# A nanobody on the helices of a DUF1311 protein

Let's begin with an arginine. It sits on a helix of our target, a DUF1311 domain-containing protein from Acinetobacter, and offers a binder both a charged tip to pair with and a long stem to lean against. Every structure and binding effect we discuss is computed, not measured in a laboratory.

Here is the target: MKKLMVTSSLLILGLQAAYADSKVSNQYTICMNKAGNTATMVQCLSNETARQDARLNKAYNGLISKQSKTRKQELQTAQRLWIKYRDANCKFYLDPNGGTIAQVKSANCVMNETLKRANELENLASL

And here is our starting nanobody: QGQLVESGGGLVQPGGSLRLSCADAGDTDGSGYRAWYRQAPGKERELVARIYSSVLAYYADFVKGRFTISRDNAKSTLYLQMNSLKPEDTAMYYCARSDGGGFEEAYWGQGTRVTVSA

Here is the predicted structure of the unmutated complex.
């Protein structure tokens, strides 16, 4: 479906607006559409988190290579604090009374935070 | 903070199991990501599994279904449960912790050897 999340994709005509800001992979969308239970959903989210983590690290390395020594240290400090924030925030989503859905919510938090940070670092690296 | 110590390696028959442990005294809050890597003789070091926080893990394609990464935050210990071991799993296994920025900032252990042979 060319949902627009959205959209289209299809048309490869570049329905770029349909994919604005999300930047999840097509692989993730296909995986989630086929998922039939929470364990499969968590696997989809885990695989997408690995893809978004790779985006993030590529952007981070590109950005940090352009900085003076002092500015590298500032970016490293920010990245370390961001990782601590992501981990604490997403652990809150893991409601101990929430069963397997809580695992999905926590994994979704990790994936989305990683995606947002990758976007931010790409923008800072002059994209 | 750079004091990662692996244990639990050894000699095991094909089909057997091992549980690797990585004590990380510098990991007091459990934040960041933790990983197991391995290096077989003559090969490059390769990712086995990575855990994001306490709840989300990624596994390399070759280990799906056989290994489980986990962390006990109270003990500051990372685990790799390895089941259905194959001779191809023979390698030195290393744990790593990174607080950000890829692995140029990572802390590494000295490794524990796993040998899978009849």
């Amino acid at each position: 479906m060319k949902k627009l999340m959205v959209t289209s994709s299809l048309l490869i005509l570049g329905l770029q607006a349909a994919y604005a800001d999300s930047k999840v992979s097509n692989q993730y969308t296909i995986c989630m559409n086929k998922a039939g239970n929470t364990a499969t959903m968590v696997q989809c989210l885990s695989n997408e988190t690995a893809r978004q983590d790779a985006r993030l690290n590529k952007a981070y390395n590109g950005l940090i290579s352009k900085q003076s020594k002092t500015r590298k240290q500032e970016l490293q400090t920010a990245q370390r604090l961001w990782i601590k924030y992501r981990d604490a925030n997403c652990k809150f989503y893991l409601d101990p009374n929430g069963g397997t859905i809580a695992q999905v919510k926590s994994a979704n938090c990790v994936m989305n935070e990683t995606l947002k940070r990758a976007n931010e670092l790409e923008n800072l690296a002059s994209l | 903070q750079g004091q990662l110590v692996e244990s639990g390696g050894g000699l095991v028959q094909p089909g057997g199991s091992l549980r690797l442990s990585c004590a990380d005294a510098g990991d007091t809050d459990g934040s960041g990501y933790r990983a197991w890597y391995r290096q077989a003789p003559g090969k490059e070091r390769e990712l086995v599994a990575r855990i994001y926080s306490s709840v989300l893990a990624y596994y390399a394609d070759f280990v799906k279904g056989r290994f489980t990464i986990s962390r006990d935050n109270a003990k500051s210990t990372l685990y790799l449960q390895m089941n259905s071991l194959k001779p191809e799993d023979t390698a030195m296994y290393y744990c790593a912790r990174s607080d950000g920025g890829g692995f140029e900032e990572a802390y590494w252990g000295q490794g524990t050897r796993v040998t899978v042979s009849a």

We number sequentially along each chain, with no antibody scheme, which makes that arginine R80. From the nanobody's CDR3, E105 forms a salt bridge with it and D99 rests against it. CDR1 meets the target's K84, while CDR2 covers the surface around the target's T49 and D53. At each step, a script makes changes to the best design so far, which we'll call the incumbent.

## CDR2 and the helix carrying D53

We start with Y52K, in CDR2. All told, this variant is predicted to bind the target far more weakly. The tyrosine lies against the target's T49 and D53, whereas the lysine variant has no reliable placement. You might expect lysine to suit a nearby aspartate, but a flexible chain probably cannot replace the ring's broad surface. We keep the starting design.

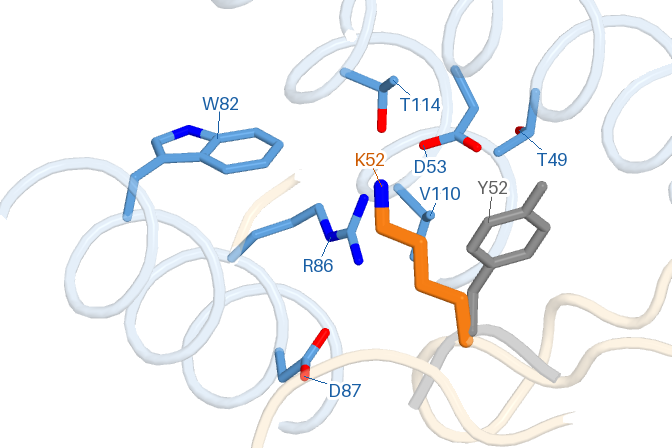
Y52K overlaid on the earlier pose near the target's T49, D53 and R86, with the old side chain gray, the new one orange and target residues blue. Dashes in these pictures mark polar contacts in a single prediction; the description keeps to bonds found in a majority of the models.

Next come S31G in CDR1 and R50L and A57Q in CDR2. As a result, predicted affinity drops sharply. In the incumbent, S31 touches the target's K84, R50 pairs with its D53, and A57 makes a backbone hydrogen bond to its S46. The variant's pose is uncertain. Losing the charge pair may matter, but we cannot separate the three changes.

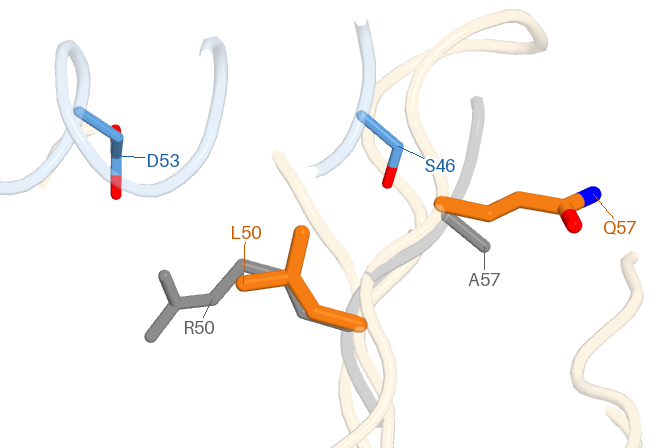
R50L and A57Q overlaid on the earlier pose, beside the target's S46 and D53.

## CDR3 and the surface around R80

Now E105F, in the binder's CDR3: likely a far poorer binder than the incumbent. Phenylalanine has no charge to sustain the salt bridge with the target's R80, and no dependable pose emerges. Since this change comes alone, we can infer that the acid helps hold the starting design in place.

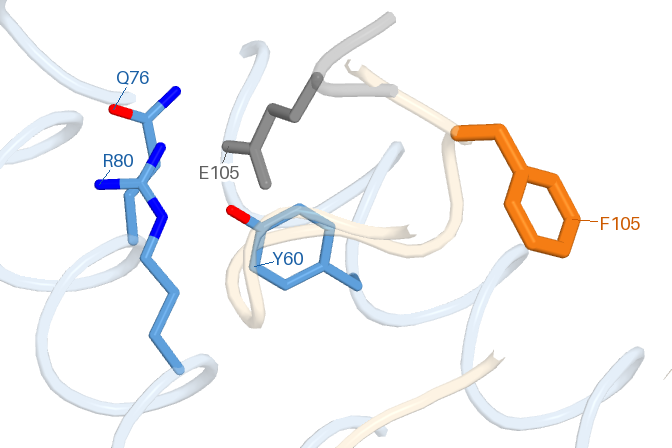
E105F overlaid on the earlier pose, near the target's Y60, Q76 and R80.

The variant with S53R in CDR2 and D99W in CDR3 should bind about as well as the incumbent. Position 53 trades the target's D87 for K91. Position 99 leaves R80 to lie against the target's I83 and make a backbone hydrogen bond to R86. The nanobody shifts, gaining a hydrogen bond from its Y52 to D87 but losing the salt bridge from its D29 to K84. Gains and losses seem to cancel, and neither change is kept.

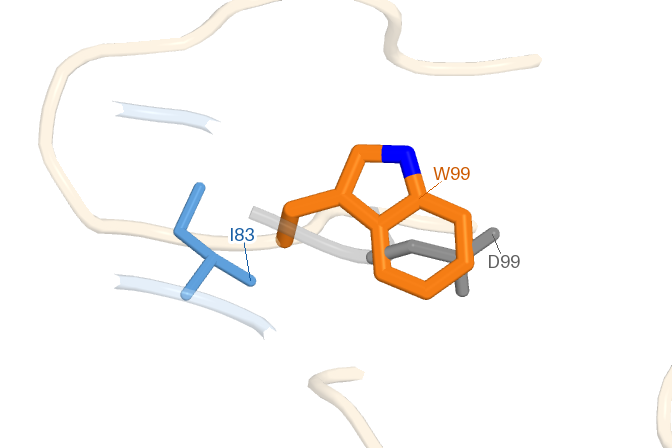
D99W beside the target's I83, with the old binder overlaid on the new pose.

Take Y52H together with G100L and E105T in CDR3. As a variant of the incumbent, this is predicted to be a weaker binder. G100 only grazes the target's Q79 and I83, and without a trustworthy pose we cannot say what leucine does there. The other two changes shrink the ring against T49 and remove the acid facing R80, either of which could hurt.

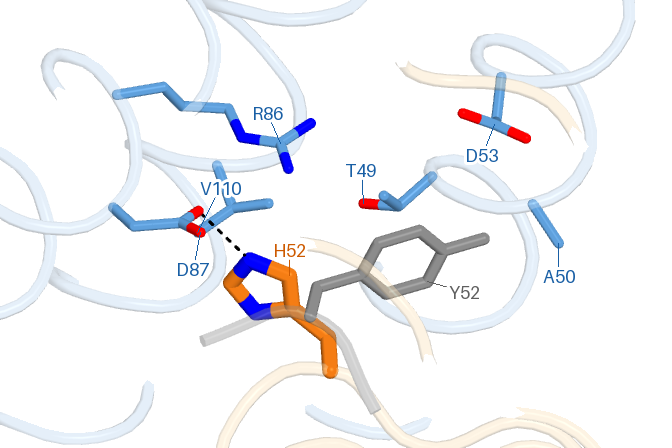
Y52H among the target's T49, A50, D53 and R86.

Binding after D99E, F103L and E105F, all in CDR3, is predicted to be much weaker. The binder's F103 has no consistent contact to lose, but D99 and E105 both meet the target's R80. The variant finds no clear pose. E105F was damaging alone, so we learn little about its companions.

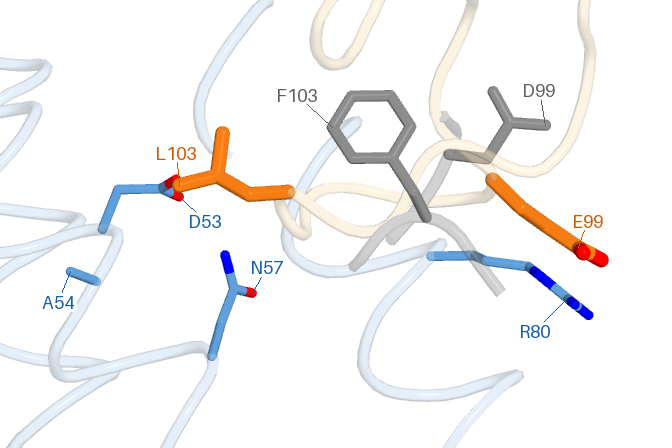
F103L and D99E overlaid on the earlier pose, near the target's D53, N57 and R80.

The next step pairs S53A with E105L. All told, the variant is expected to bind far more weakly. Alanine removes a hydroxyl beside the target's D87, leucine removes the charge opposite R80, and the binder's placement becomes doubtful. The missing acid is again a reasonable suspect, though it isn't isolated here.

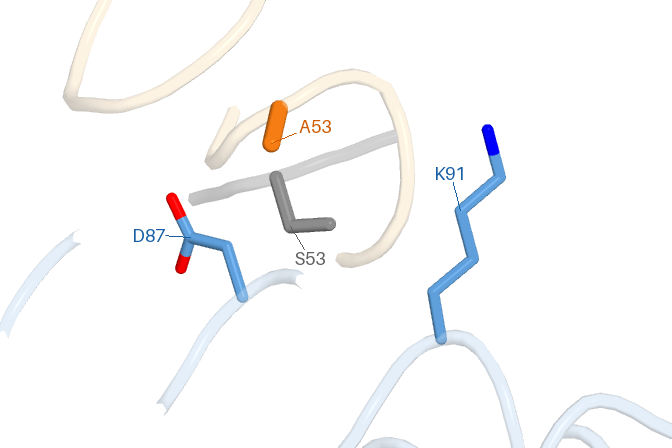
S53A beside the target's D87 and K91.

What about D99E with E105F? As a result of this pair, computed affinity falls steeply. Both original residues contact the target's R80, and the variant yields no convincing pose. Apparently a longer acid at 99 cannot stand in for the one removed at 105. The starting design remains our incumbent.

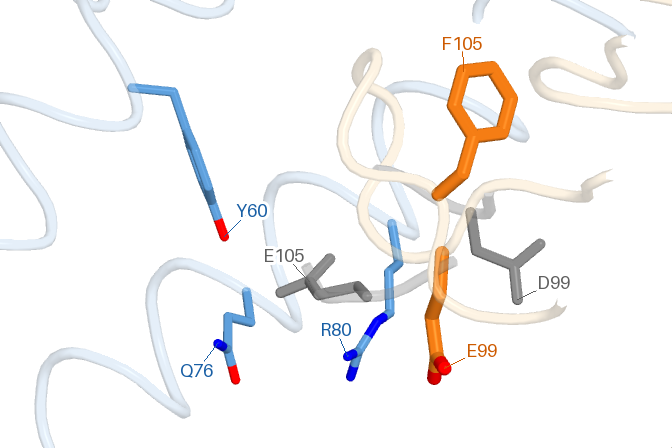
D99E and E105F overlaid on the earlier pose, near the target's Q76 and R80.

Now S54M in CDR2 and G100L in CDR3: likely a better binder than the incumbent. Position 54 stays peripheral, brushing the target's L94 instead of K91. At 100, where glycine hardly reached the surface, leucine settles against the target's Q76, Q79 and R80, whose polar tips sit on stems that a hydrocarbon can cover. The binder's V55 and L56 also pick up the target's A107 and L45, respectively. The contacts suggest a role for leucine without proving it, and we carry both changes forward.

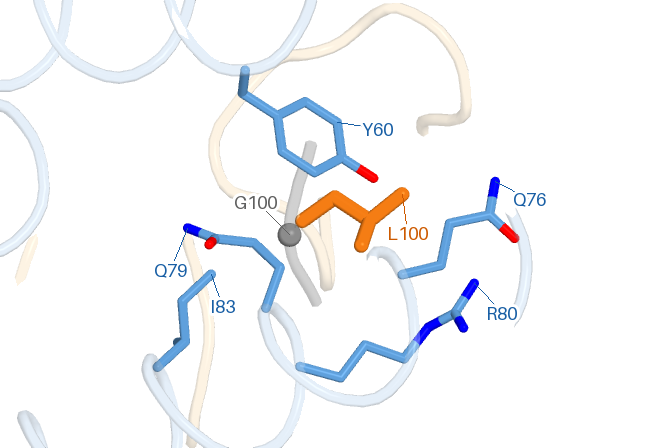
G100L with the target's Q76, Q79, R80 and I83.

The variant combining the reversion M54S with D99E and L100K should bind far less tightly than this new incumbent. It replaces the leucine lying on the target's Q76, Q79 and R80, and alters the contacts at 54 and 99 too. Lysine may be repelled by R80, but we have no secure pose to check that against.

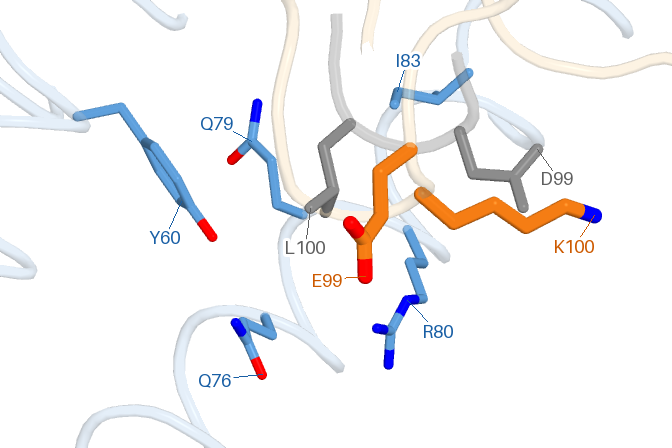
L100K and D99E near the target's Q76, Q79 and R80.

Consider D99W with G101H, both in CDR3. As a variant of the incumbent, this is modelled as a weaker binder. Tryptophan keeps the target's R80 and adds I83, while histidine hydrogen-bonds to D53 and N57, which glycine only skimmed. Elsewhere, though, the binder's S31 and Y52 lose hydrogen bonds to the target's K84 and R86. The added bulk may buy local contacts at the expense of the wider fit. We keep neither change.

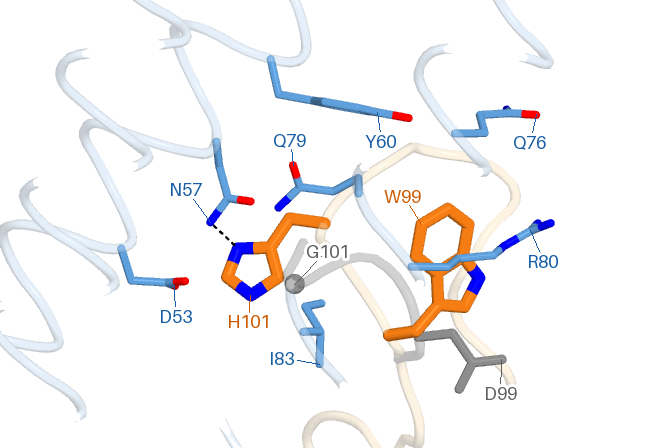
D99W and G101H with the target's D53, N57, R80 and I83.

## Across the charged residues D53, R80 and K84

Binding after R50K and Y58I in CDR2, with L100E in CDR3, is predicted to be stronger. Lysine gives up the salt bridge to the target's D53, so that pair appears dispensable here. Isoleucine keeps the target's A50 and adds S46. Glutamate touches only R80, where its charge should be welcome, although no salt bridge is modelled. Meanwhile the binder's F103 gains the target's L56 and N57. We cannot apportion the credit, and all three changes join the incumbent.

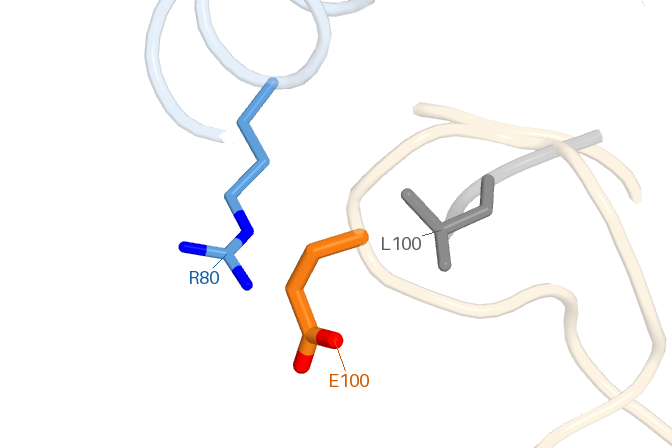
L100E beside the target's R80, with the old binder overlaid on the new pose.

Then we try E100W alone. All told, this variant is predicted to bind more weakly. Tryptophan reaches the target's Y60 and Q79 as well as R80, yet the binder's F103 loses the target's L56 and N57, and I58 loses S46. Perhaps the big ring crowds its own loop, or perhaps the negative charge is missed. Glutamate stays.

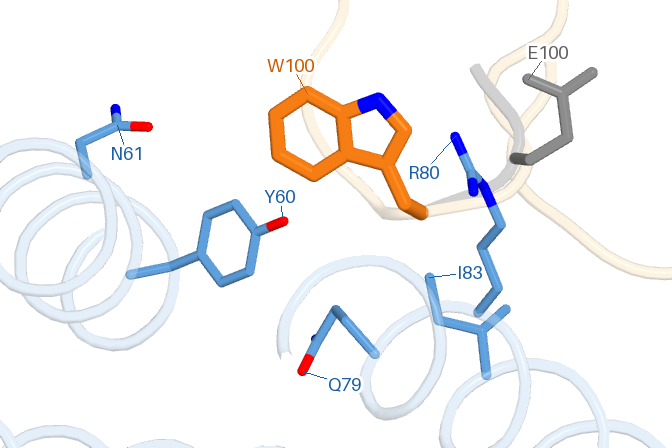
E100W with the target's Y60, Q79 and R80.

Next are S31Q in CDR1 and Y52R in CDR2. As a result, modelled affinity decreases greatly. The serine sits against the target's K84 and D87, and the tyrosine against its T49, A50 and D53. With both replaced, the binder cannot be placed with confidence. That fits a preference for tyrosine at 52, though glutamine may contribute.

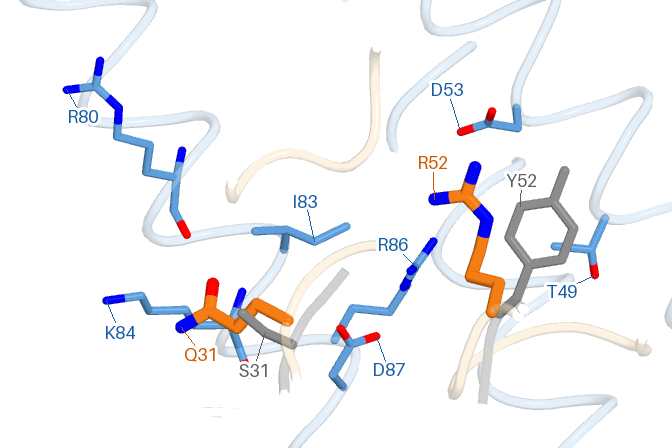
Y52R and S31Q overlaid on the earlier pose, near the target's T49, D53, K84 and D87.

Now D29R in CDR1, with G101Y and G102L in CDR3: likely a much poorer binder than the incumbent. Arginine puts a positive charge where aspartate paired with the target's K84. The glycines make only glancing contact, but may let the loop turn in ways larger residues resist. With the pose unresolved, both explanations remain guesses, and the incumbent stands.

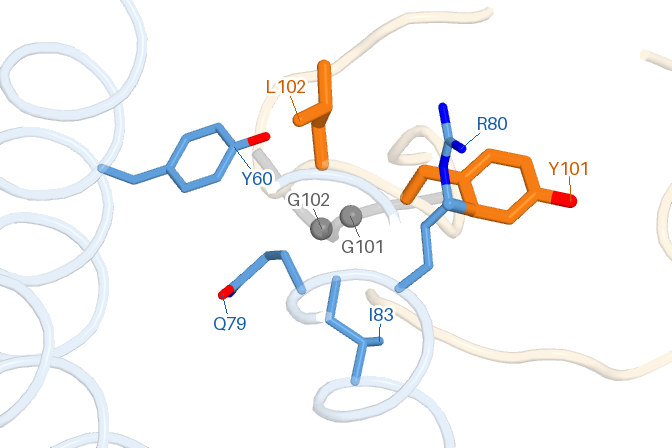
G101Y and G102L near the target's Y60, Q79, R80 and I83.

## The patches around Y60 and V110

The variant carrying only F103L, in CDR3, should bind more tightly than the incumbent. Phenylalanine rests on the target's L56, N57, Y60 and Q79. Leucine retains Y60 and Q79 and makes a backbone hydrogen bond to N57, while the binder's G101 gains another to Q79. The smaller side chain plausibly lets the main chain settle closer. We saw this change earlier beside E105F, in a different background; here it earns the credit alone, and we carry it forward.

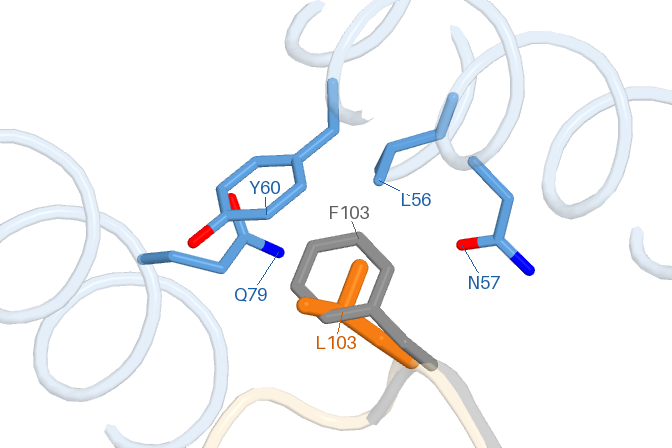
F103L with the target's L56, N57, Y60 and Q79.

Take S31N in CDR1 with L56F in CDR2. As a variant of the incumbent, this is expected to be a far weaker binder. The binder's L56 nestles among the target's L45, S46, T49, A107 and V110. Phenylalanine instead meets R86, D87 and V110 in a shifted pose. Asparagine loses serine's hold on K84 and D87, and the binder's D29 loses its salt bridge. The ring may be too large for leucine's niche, though we cannot clear asparagine of blame.

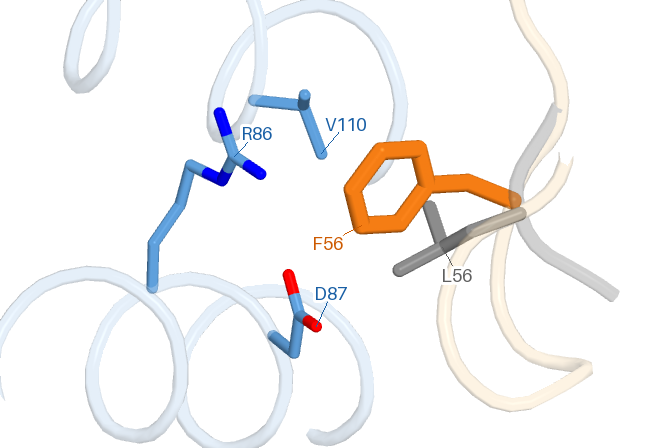
L56F near the target's R86, D87 and V110, with the old binder overlaid on the new pose.

Binding after L56G and the reversions I58Y and L103F is predicted to be weaker. Glycine vacates leucine's niche and merely brushes the target's V42 and S46. Tyrosine keeps A50 but drops S46, and with phenylalanine back, CDR3's backbone hydrogen bonds to the target's N57 and Q79 disappear. New hydrogen bonds to its R86 apparently don't compensate, so none of these changes is kept.

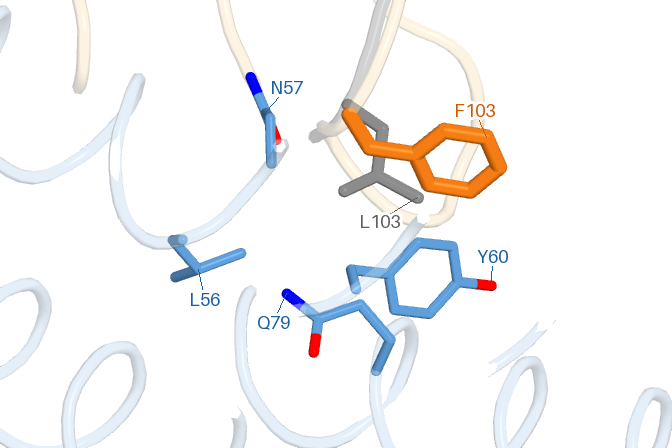
L103F with the target's L56, N57, Y60 and Q79.

## The whole interface

Our best design carries R50K, S54M, Y58I, G100E and F103L. It has a confidently modelled interface and is predicted to bind far better than the start.

Here is its sequence: QGQLVESGGGLVQPGGSLRLSCADAGDTDGSGYRAWYRQAPGKERELVAKIYSMVLAIYADFVKGRFTISRDNAKSTLYLQMNSLKPEDTAMYYCARSDEGGLEEAYWGQGTRVTVSA

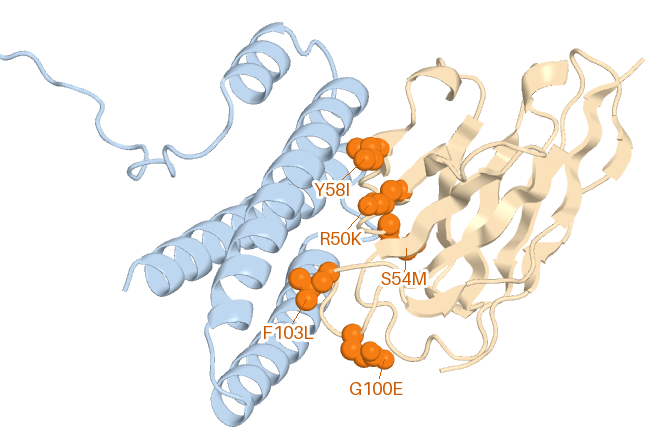
The final complex, with the target pale blue, the binder pale orange and side chains that differ from the start as orange spheres.

So what does this target want? In CDR2, the predictions favor tyrosine at 52 over the target's T49, A50 and D53, and leucine at 56 between its L45 and V110. Valine at 55 and isoleucine at 58 extend that nonpolar surface, though neither is tested alone. In CDR1, the favored design has an acid at 29 facing the target's K84 and a small serine at 31.

In CDR3, the predictions favor leucine at 103, with glycines kept at 101 and 102 and backbone hydrogen bonds to the target's N57 and Q79. Beside our arginine, R80, position 100 takes leucine or glutamate in the improved designs, and glutamate beats tryptophan directly. They also favor keeping E105, although its salt bridge is not among the final contacts.

What they discourage is a positive charge at 52, and possibly at 29 or 100, along with either a ring or a bare glycine at 56 and bulky rings at 100 or 101. On this surface, the predictions favor side chains that fit over side chains that simply touch more.